The target, a prefoldin subunit from Gryllus longicercus: MNMDDEKPEASFADVERILNRYNEYQTEHAEMISVLERMESELQRTVNDLDSLRQVGEDSYYYRVSGMPKMKVRDVLPYLQQEKMKKEKQIENLRKKIVQHNEEMTEFKRKHMKRMDTKDMPSTSYAETP

The starting binder, a 121-residue nanobody: QVQLQESGGGLEQPGGSLRLSCATSGVTGDILTIGWYRQAPGKQRELVATFLSTGGIVYADFVEGRFTISRDNAKNTVYLQMNGLRPEDTAVYYCHARIRPPGTSSSRDYWGQGTQVTVSS

Predicted starting complex, target first:
Amino acid sequence: MNMDDEKPEASFADVERILNRYNEYQTEHAEMISVLERMESELQRTVNDLDSLRQVGEDSYYYRVSGMPKMKVRDVLPYLQQEKMKKEKQIENLRKKIVQHNEEMTEFKRKHMKRMDTKDMPSTSYAETP
Amino acid sequence: QVQLQESGGGLEQPGGSLRLSCATSGVTGDILTIGWYRQAPGKQRELVATFLSTGGIVYADFVEGRFTISRDNAKNTVYLQMNGLRPEDTAVYYCHARIRPPGTSSSRDYWGQGTQVTVSS
């Protein structure tokens, strides 16, 4: 196969780099979605704990597995409310990053991979098999 | 079908120990809480100890460090280690779970049949 019949700046190595970068964008996007789903699940558990703690006696004792001393339920509620708000902010920030990442991926595709969206691929002596 | 089955109750002397077990089965969805309540004759059912969905633990104030809740996820079993037993601990002990079934926004409470703990002076 002779790459000289294609655009002078396109080589097997250049096409491979572009395809690999696009695959990386897709992988990064999937990972960010997975992280978002995990964070949303964690927020739901915090919301569930707030609801559950409001139903137990205020003089009951709350114990965290780590990172927090023994406290009365009445004293824990404002702390967990703040944790909820922090998680909500983190989720909002991640959603913004996902939108930005998607815009970057879309622009990369437009700039470097325009012809890959059509069946009329250029004479692709390395992209089509006989 | 969610099922909770308690075991390990019995008769003990003051200062003695018992270990309660609660085997869980048929759980689908999210466990919001899982733990132990008790009910003495003529009294309302009251919390003893429970896990929360984040892994936090709540103990009632009367526990005073004498009881420890634990779990073995491989066996789907929750335990209550009861030390320093007192006559006022005499009650039926119930396993309890609050669970949100898959695809729903509401939770449901599930109870075991109970196991009797008697502490005679």

The site spans a helical stretch of the target from R45 to Q55, a short strand from Y61 to Y63, and nearby loop residues including V56, R64 and K70. The nanobody meets it mainly through CDR2, with help from CDR1, CDR3 and the framework. Residues are numbered sequentially along each chain, not by an antibody scheme, and all mutations are in the binder. Every structure and change in binding described here is computed, not measured.

Trial 1: what does I57L do in CDR2?

Prediction: binding is unchanged. I57 hydrogen bonds to the target's Y63 backbone to backbone, and leucine does the same. That bond needs no particular side chain, which may explain the tolerance. The starting sequence remains the working design.

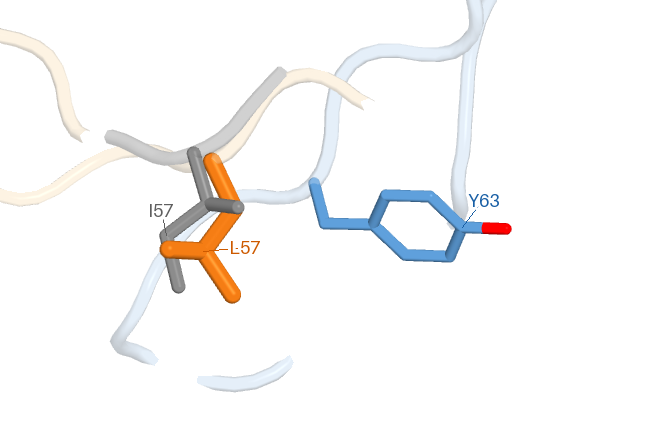
I57L beside the target's Y63, with the old side chain gray, the new one orange and target residues blue. The close-ups each come from a single predicted structure, whose polar contacts are dashed; the text goes by what most predictions agree on, which may be fewer bonds.

Trial 2: what about the smaller I57V?

Prediction: the calculation has no real preference. Valine is a carbon short of isoleucine but keeps the backbone bond to the target's Y63. I57 stays.

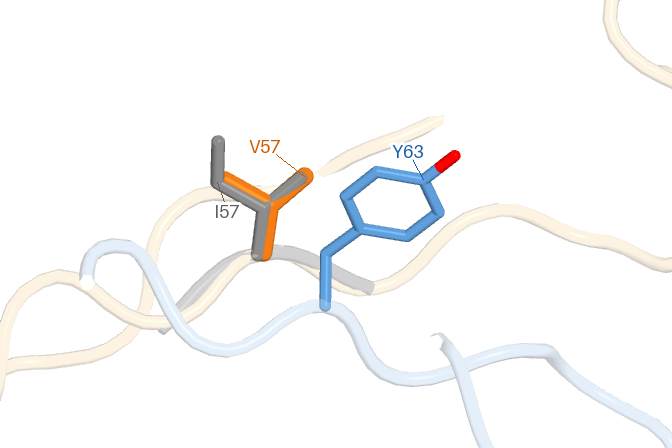
I57V with the target's Y63.

Trial 3: how does Y59F fare, further along CDR2?

Prediction: binding is about the same. Like tyrosine, phenylalanine pairs its backbone with the target's Y61 and rests against the target's Y63. The missing hydroxyl appears to contribute little, and the mutation is not kept.

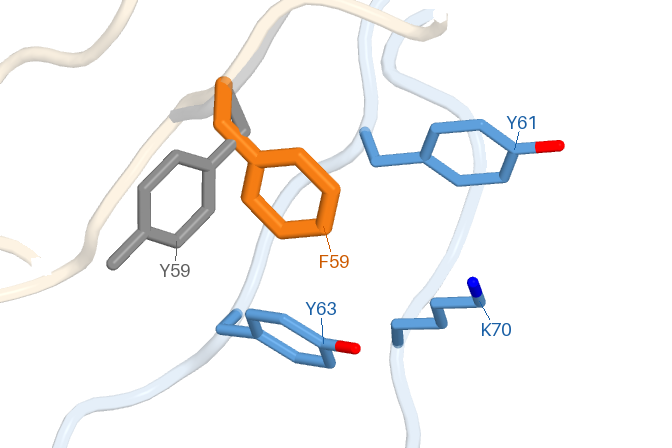
Y59F with the target's Y61, Y63 and K70.

Trial 4: what happens with G56E in CDR2?

Prediction: this is expected to be a far weaker binder. G56 only grazes the target's Y62 and Y63, yet with glutamate the complex cannot be modelled reliably. A long, charged side chain may not fit so near the strand, so G56 stays.

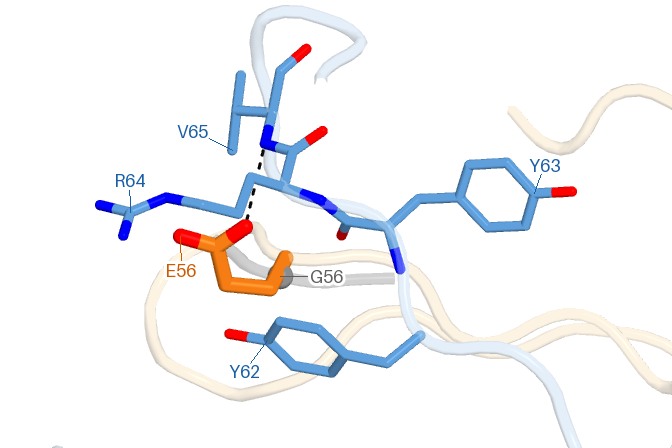
G56E with the target's Y62, Y63, R64 and V65.

Trial 5: does S53T in CDR2 make a difference?

Prediction: binding hardly moves. S53 lies against the target's R45 and hydrogen bonds to that residue's backbone and to D49. Threonine gives up the side-chain bonds, keeps its backbone bond to D49, and packs against both R45 and N48. Added packing may offset the lost bonds, and the working design is unchanged.

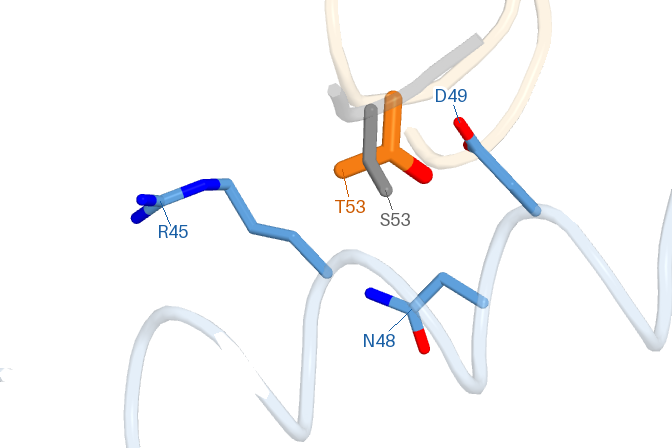
S53T with the target's R45, N48 and D49.

Trial 6: what does L32T do in CDR1?

Prediction: it is neither favored nor disfavored. Threonine sits against the target's N48, as leucine does. Nearby, the binder's S53 trades hydrogen bonds to the target's R45 and D49 for bonding and packing with N48, apparently an even exchange. L32 stays.

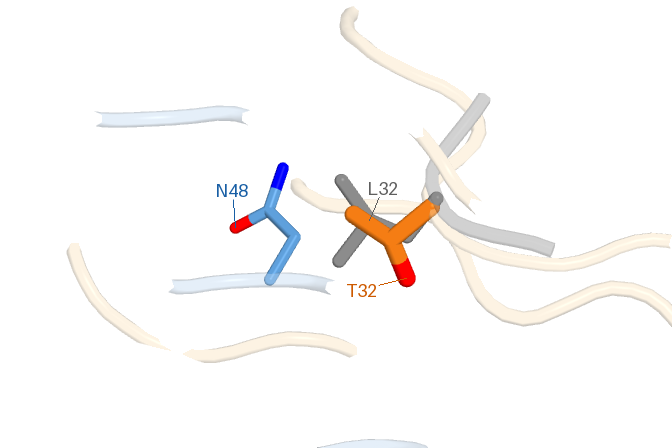
L32T with the target's N48.

Trial 7: how does V58P, a proline in CDR2, fare?

Prediction: binding is essentially unchanged. Valine only brushes the target, whereas proline settles against its L53 and V56. The binder's D30 gains a salt bridge to the target's R45, L32 packs there too, and Y37 replaces R98 in bonding to the target's Q55. Meanwhile, the binder's L52 and D61 lose their packing on the target's Y62 and Y61, respectively. Gains and losses seem to cancel, and V58 stays.

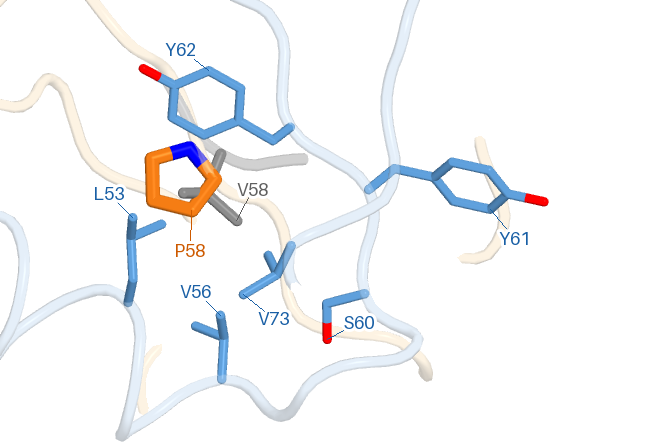
V58P with the target's L53, V56, S60, Y61, Y62 and V73.

Trial 8: what comes of Y59D in CDR2?

Prediction: this is expected to be a stronger binder. Aspartate retains tyrosine's backbone bond to the target's Y61 and its packing on Y63, while adding a hydrogen bond to Y63 and a salt bridge to K70. The binder's I57 now packs on Y63 as well. Since phenylalanine made no difference here, the likely benefit is a carboxylate that complements the lysine's positive charge. Y59D joins the working design.

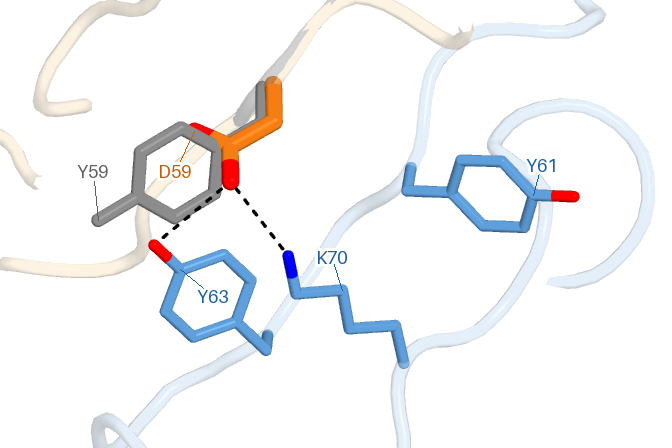
Y59D with the target's Y61, Y63 and K70.

Trial 9: what is the effect of T54Y in CDR2?

Prediction: binding is reduced. In the working design, T54 packs against the target's R45 and D49 and bonds to D49 and R64 through both backbone and side chain. Tyrosine keeps only the R45 packing and the backbone bond to R64. Its hydroxyl, at the far end of a ring, probably cannot stand in for threonine's. T54 stays.

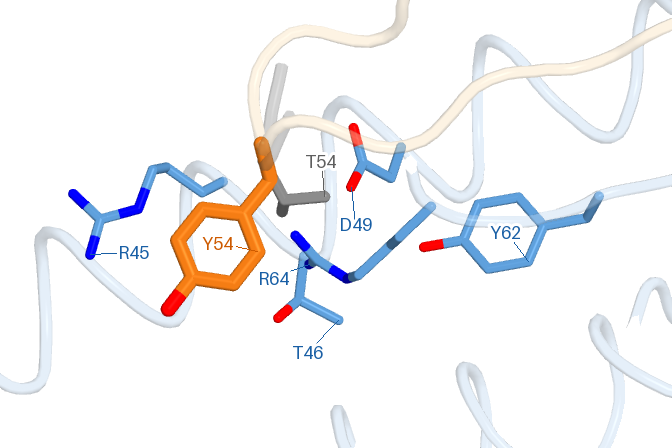
T54Y with the target's R45, T46, D49, Y62 and R64.

Trial 10: what about L32N in CDR1?

Prediction: the calculation rates it level with the working design. Asparagine keeps leucine's packing on the target's N48 and adds a hydrogen bond to it, but the binder's R98 loses its bond to the target's Q55. Position 32 seems undemanding, and leucine remains.

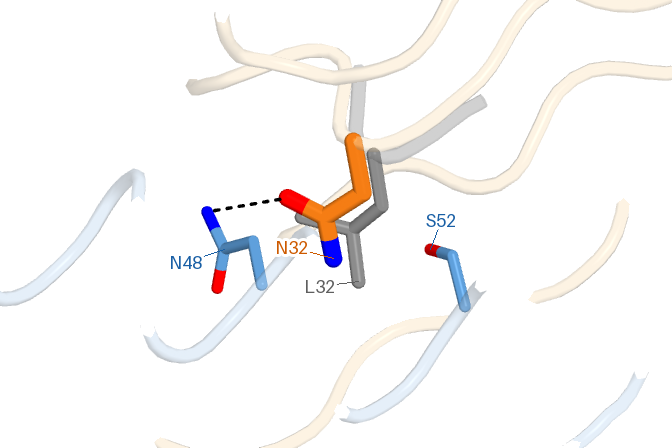
L32N with the target's N48 and S52.

Trial 11: how does T54D fare in CDR2?

Prediction: it is strongly disfavored by the calculation. No dependable binding arrangement emerges to replace threonine's bonds to the target's D49 and R64. Aspartate could in principle pair with the arginine, but it would also bring negative charge near D49 and remove a hydrogen-bond donor. That is a plausible cause, and T54 is retained.

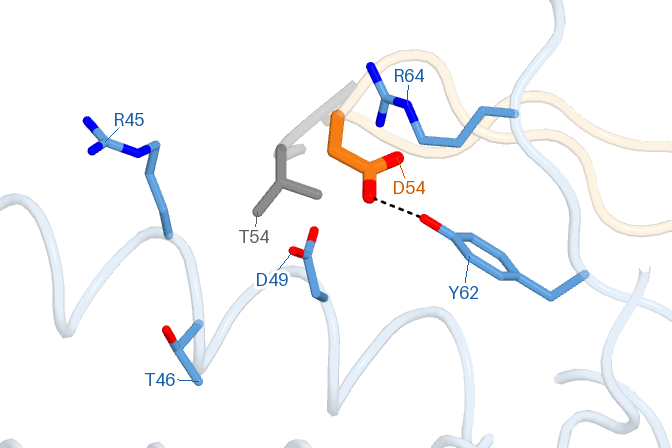
T54D with the target's R45, T46, D49, Y62 and R64.

Trial 12: what does L52K do in CDR2?

Prediction: binding is greatly reduced. Leucine nestles against the target's D49, L53 and Y62, while the lysine variant cannot be placed with confidence. Despite the nearby acid, this patch probably needs a nonpolar partner, since burying a charge is costly. L52 stays.

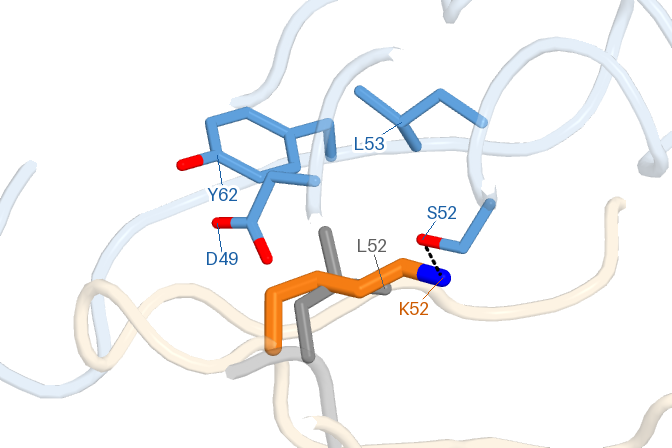
L52K with the target's D49, S52, L53 and Y62.

Trial 13: what follows from I57Y in CDR2?

Prediction: a weaker binder is expected. Tyrosine preserves isoleucine's backbone bond and packing with the target's Y63, and the binder's V58 gains contact with the target's Y62. However, T54 loses its side-chain bond to the target's R64, and the binder's D59 loses its salt bridge to K70. The damage seems to fall on the neighbors, so I57 stays.

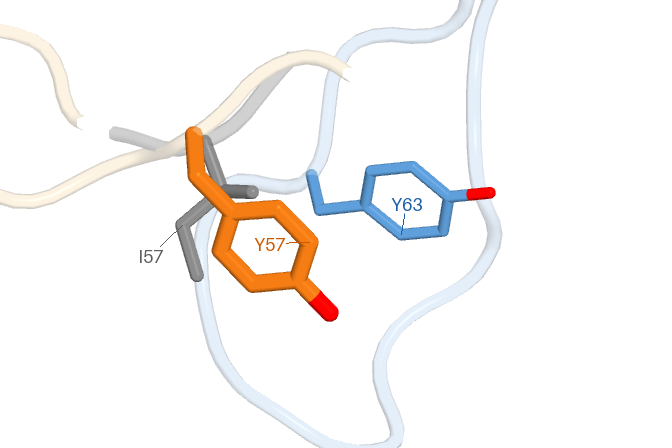
I57Y with the target's Y63.

Trial 14: how does I57L fare now that Y59D is present?

Prediction: this time it is disfavored. Leucine keeps the contacts with the target's Y63, but elsewhere it mirrors tyrosine: V58 gains packing, while the binder's T54 and D59 lose the same links to R64 and K70. The swap may have been harmless earlier because there was no such salt bridge to lose. It is not kept.

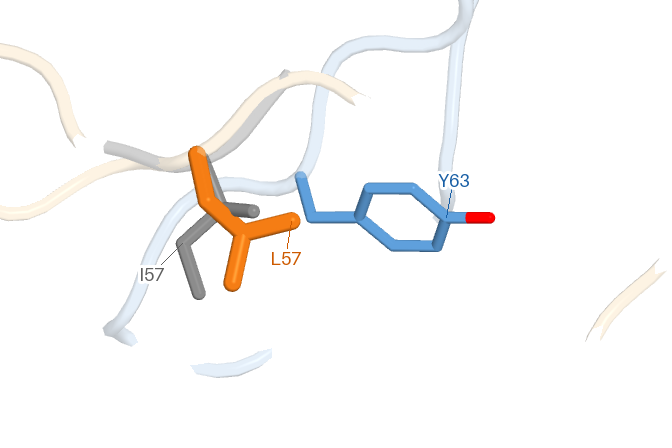
I57L with the target's Y63.

Trial 15: and I57V in the same background?

Prediction: binding is again about the same. Valine holds the backbone bond and packing with the target's Y63, with no losses elsewhere. Like isoleucine, and unlike leucine or tyrosine, it branches at the beta carbon, a shape that suits strands and may keep its neighbors aligned. I57 remains.

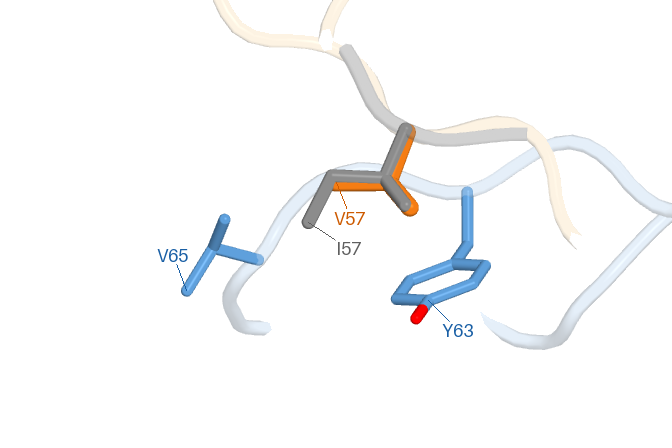
I57V with the target's Y63 and V65.

Trial 16: what do G56A in CDR2 and R100T in CDR3 do together?

Prediction: the pair is favored by the calculation. Glycine only skims the target's Y62, Y63 and R64, whereas alanine's methyl group packs against Y62. T100 gives up arginine's hydrogen bond to the target's N48 and makes no lasting contact. A methyl may fill a gap too tight for glutamate, but neither mutation is tried alone, so the credit cannot be assigned. Both enter the working design.

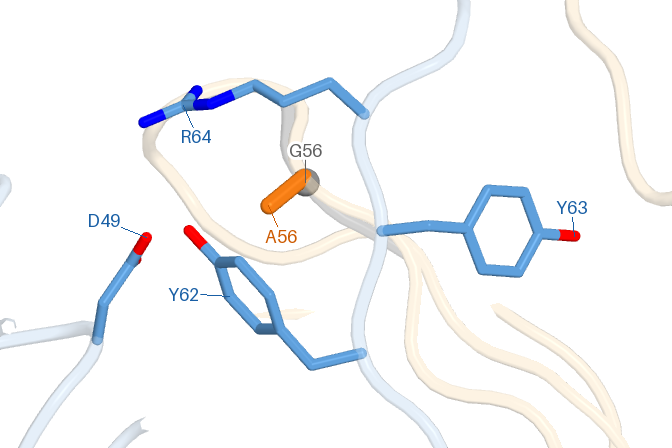
G56A with the target's D49, Y62, Y63 and R64.

Trial 17: what does S53Y do in CDR2?

Prediction: binding is improved. Tyrosine gives up serine's side-chain bonds to the target's D49 and the backbone of R45, keeps the backbone bond to D49, and packs against R45 and N48. Threonine touched the same residues without benefit in an earlier background, so the contacts alone do not explain the gain, though a broad ring may cover them better. S53Y is carried forward.

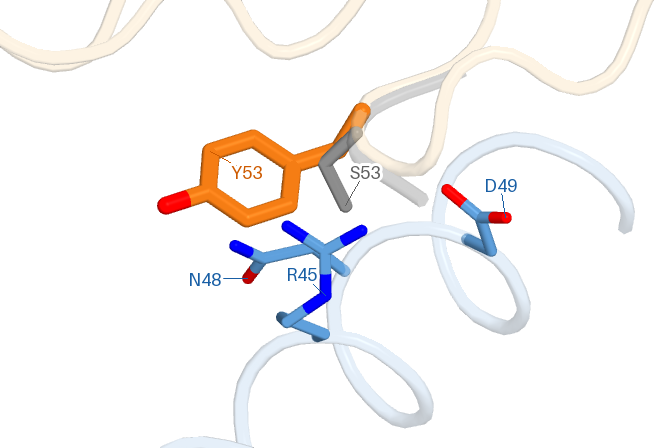
S53Y with the target's R45, N48 and D49.

The best design overall combines S53Y, G56A, Y59D and R100T. It has a confidently modelled interface and is expected to be a far stronger binder than the start.

Its sequence is: QVQLQESGGGLEQPGGSLRLSCATSGVTGDILTIGWYRQAPGKQRELVATFLYTGAIVDADFVEGRFTISRDNAKNTVYLQMNGLRPEDTAVYYCHARITPPGTSSSRDYWGQGTQVTVSS

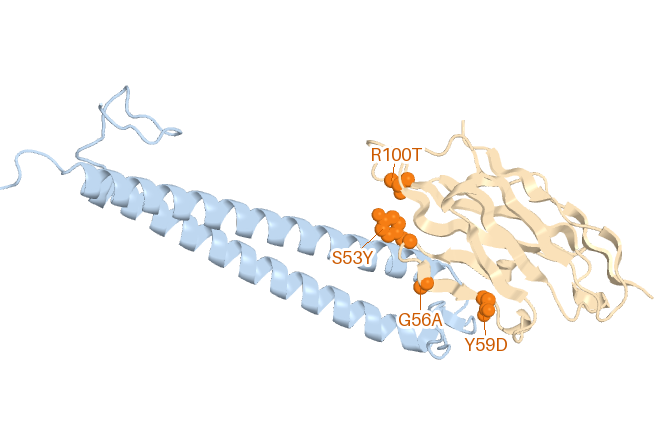
The final complex, with the target pale blue, the binder pale orange and the side chains that differ from the start as orange spheres.

For this target, the predictions favor an interface carried by CDR2, with binder positions 57 and 59 paired backbone to backbone with the target's Y63 and Y61. They favor isoleucine or valine at 57 and an aspartate at 59 that reaches the target's K70. Toward the helix, they favor nonpolar leucine at 52, tyrosine at 53 against the target's R45 and N48, and threonine at 54, whose small hydroxyl-bearing side chain links the target's D49 and R64. Position 56 appears to need a small residue, with alanine favored in combination with R100T. Positions 32 and 58 tolerate the alternatives tried.

The calculations argue against lysine at 52, aspartate or tyrosine at 54, glutamate at 56, and leucine or tyrosine at 57 once the salt bridge is in place. A charged target residue nearby is not enough to justify adding the opposite charge: the predictions reward it at 59, but penalize it where it would likely disrupt close packing or existing hydrogen bonds.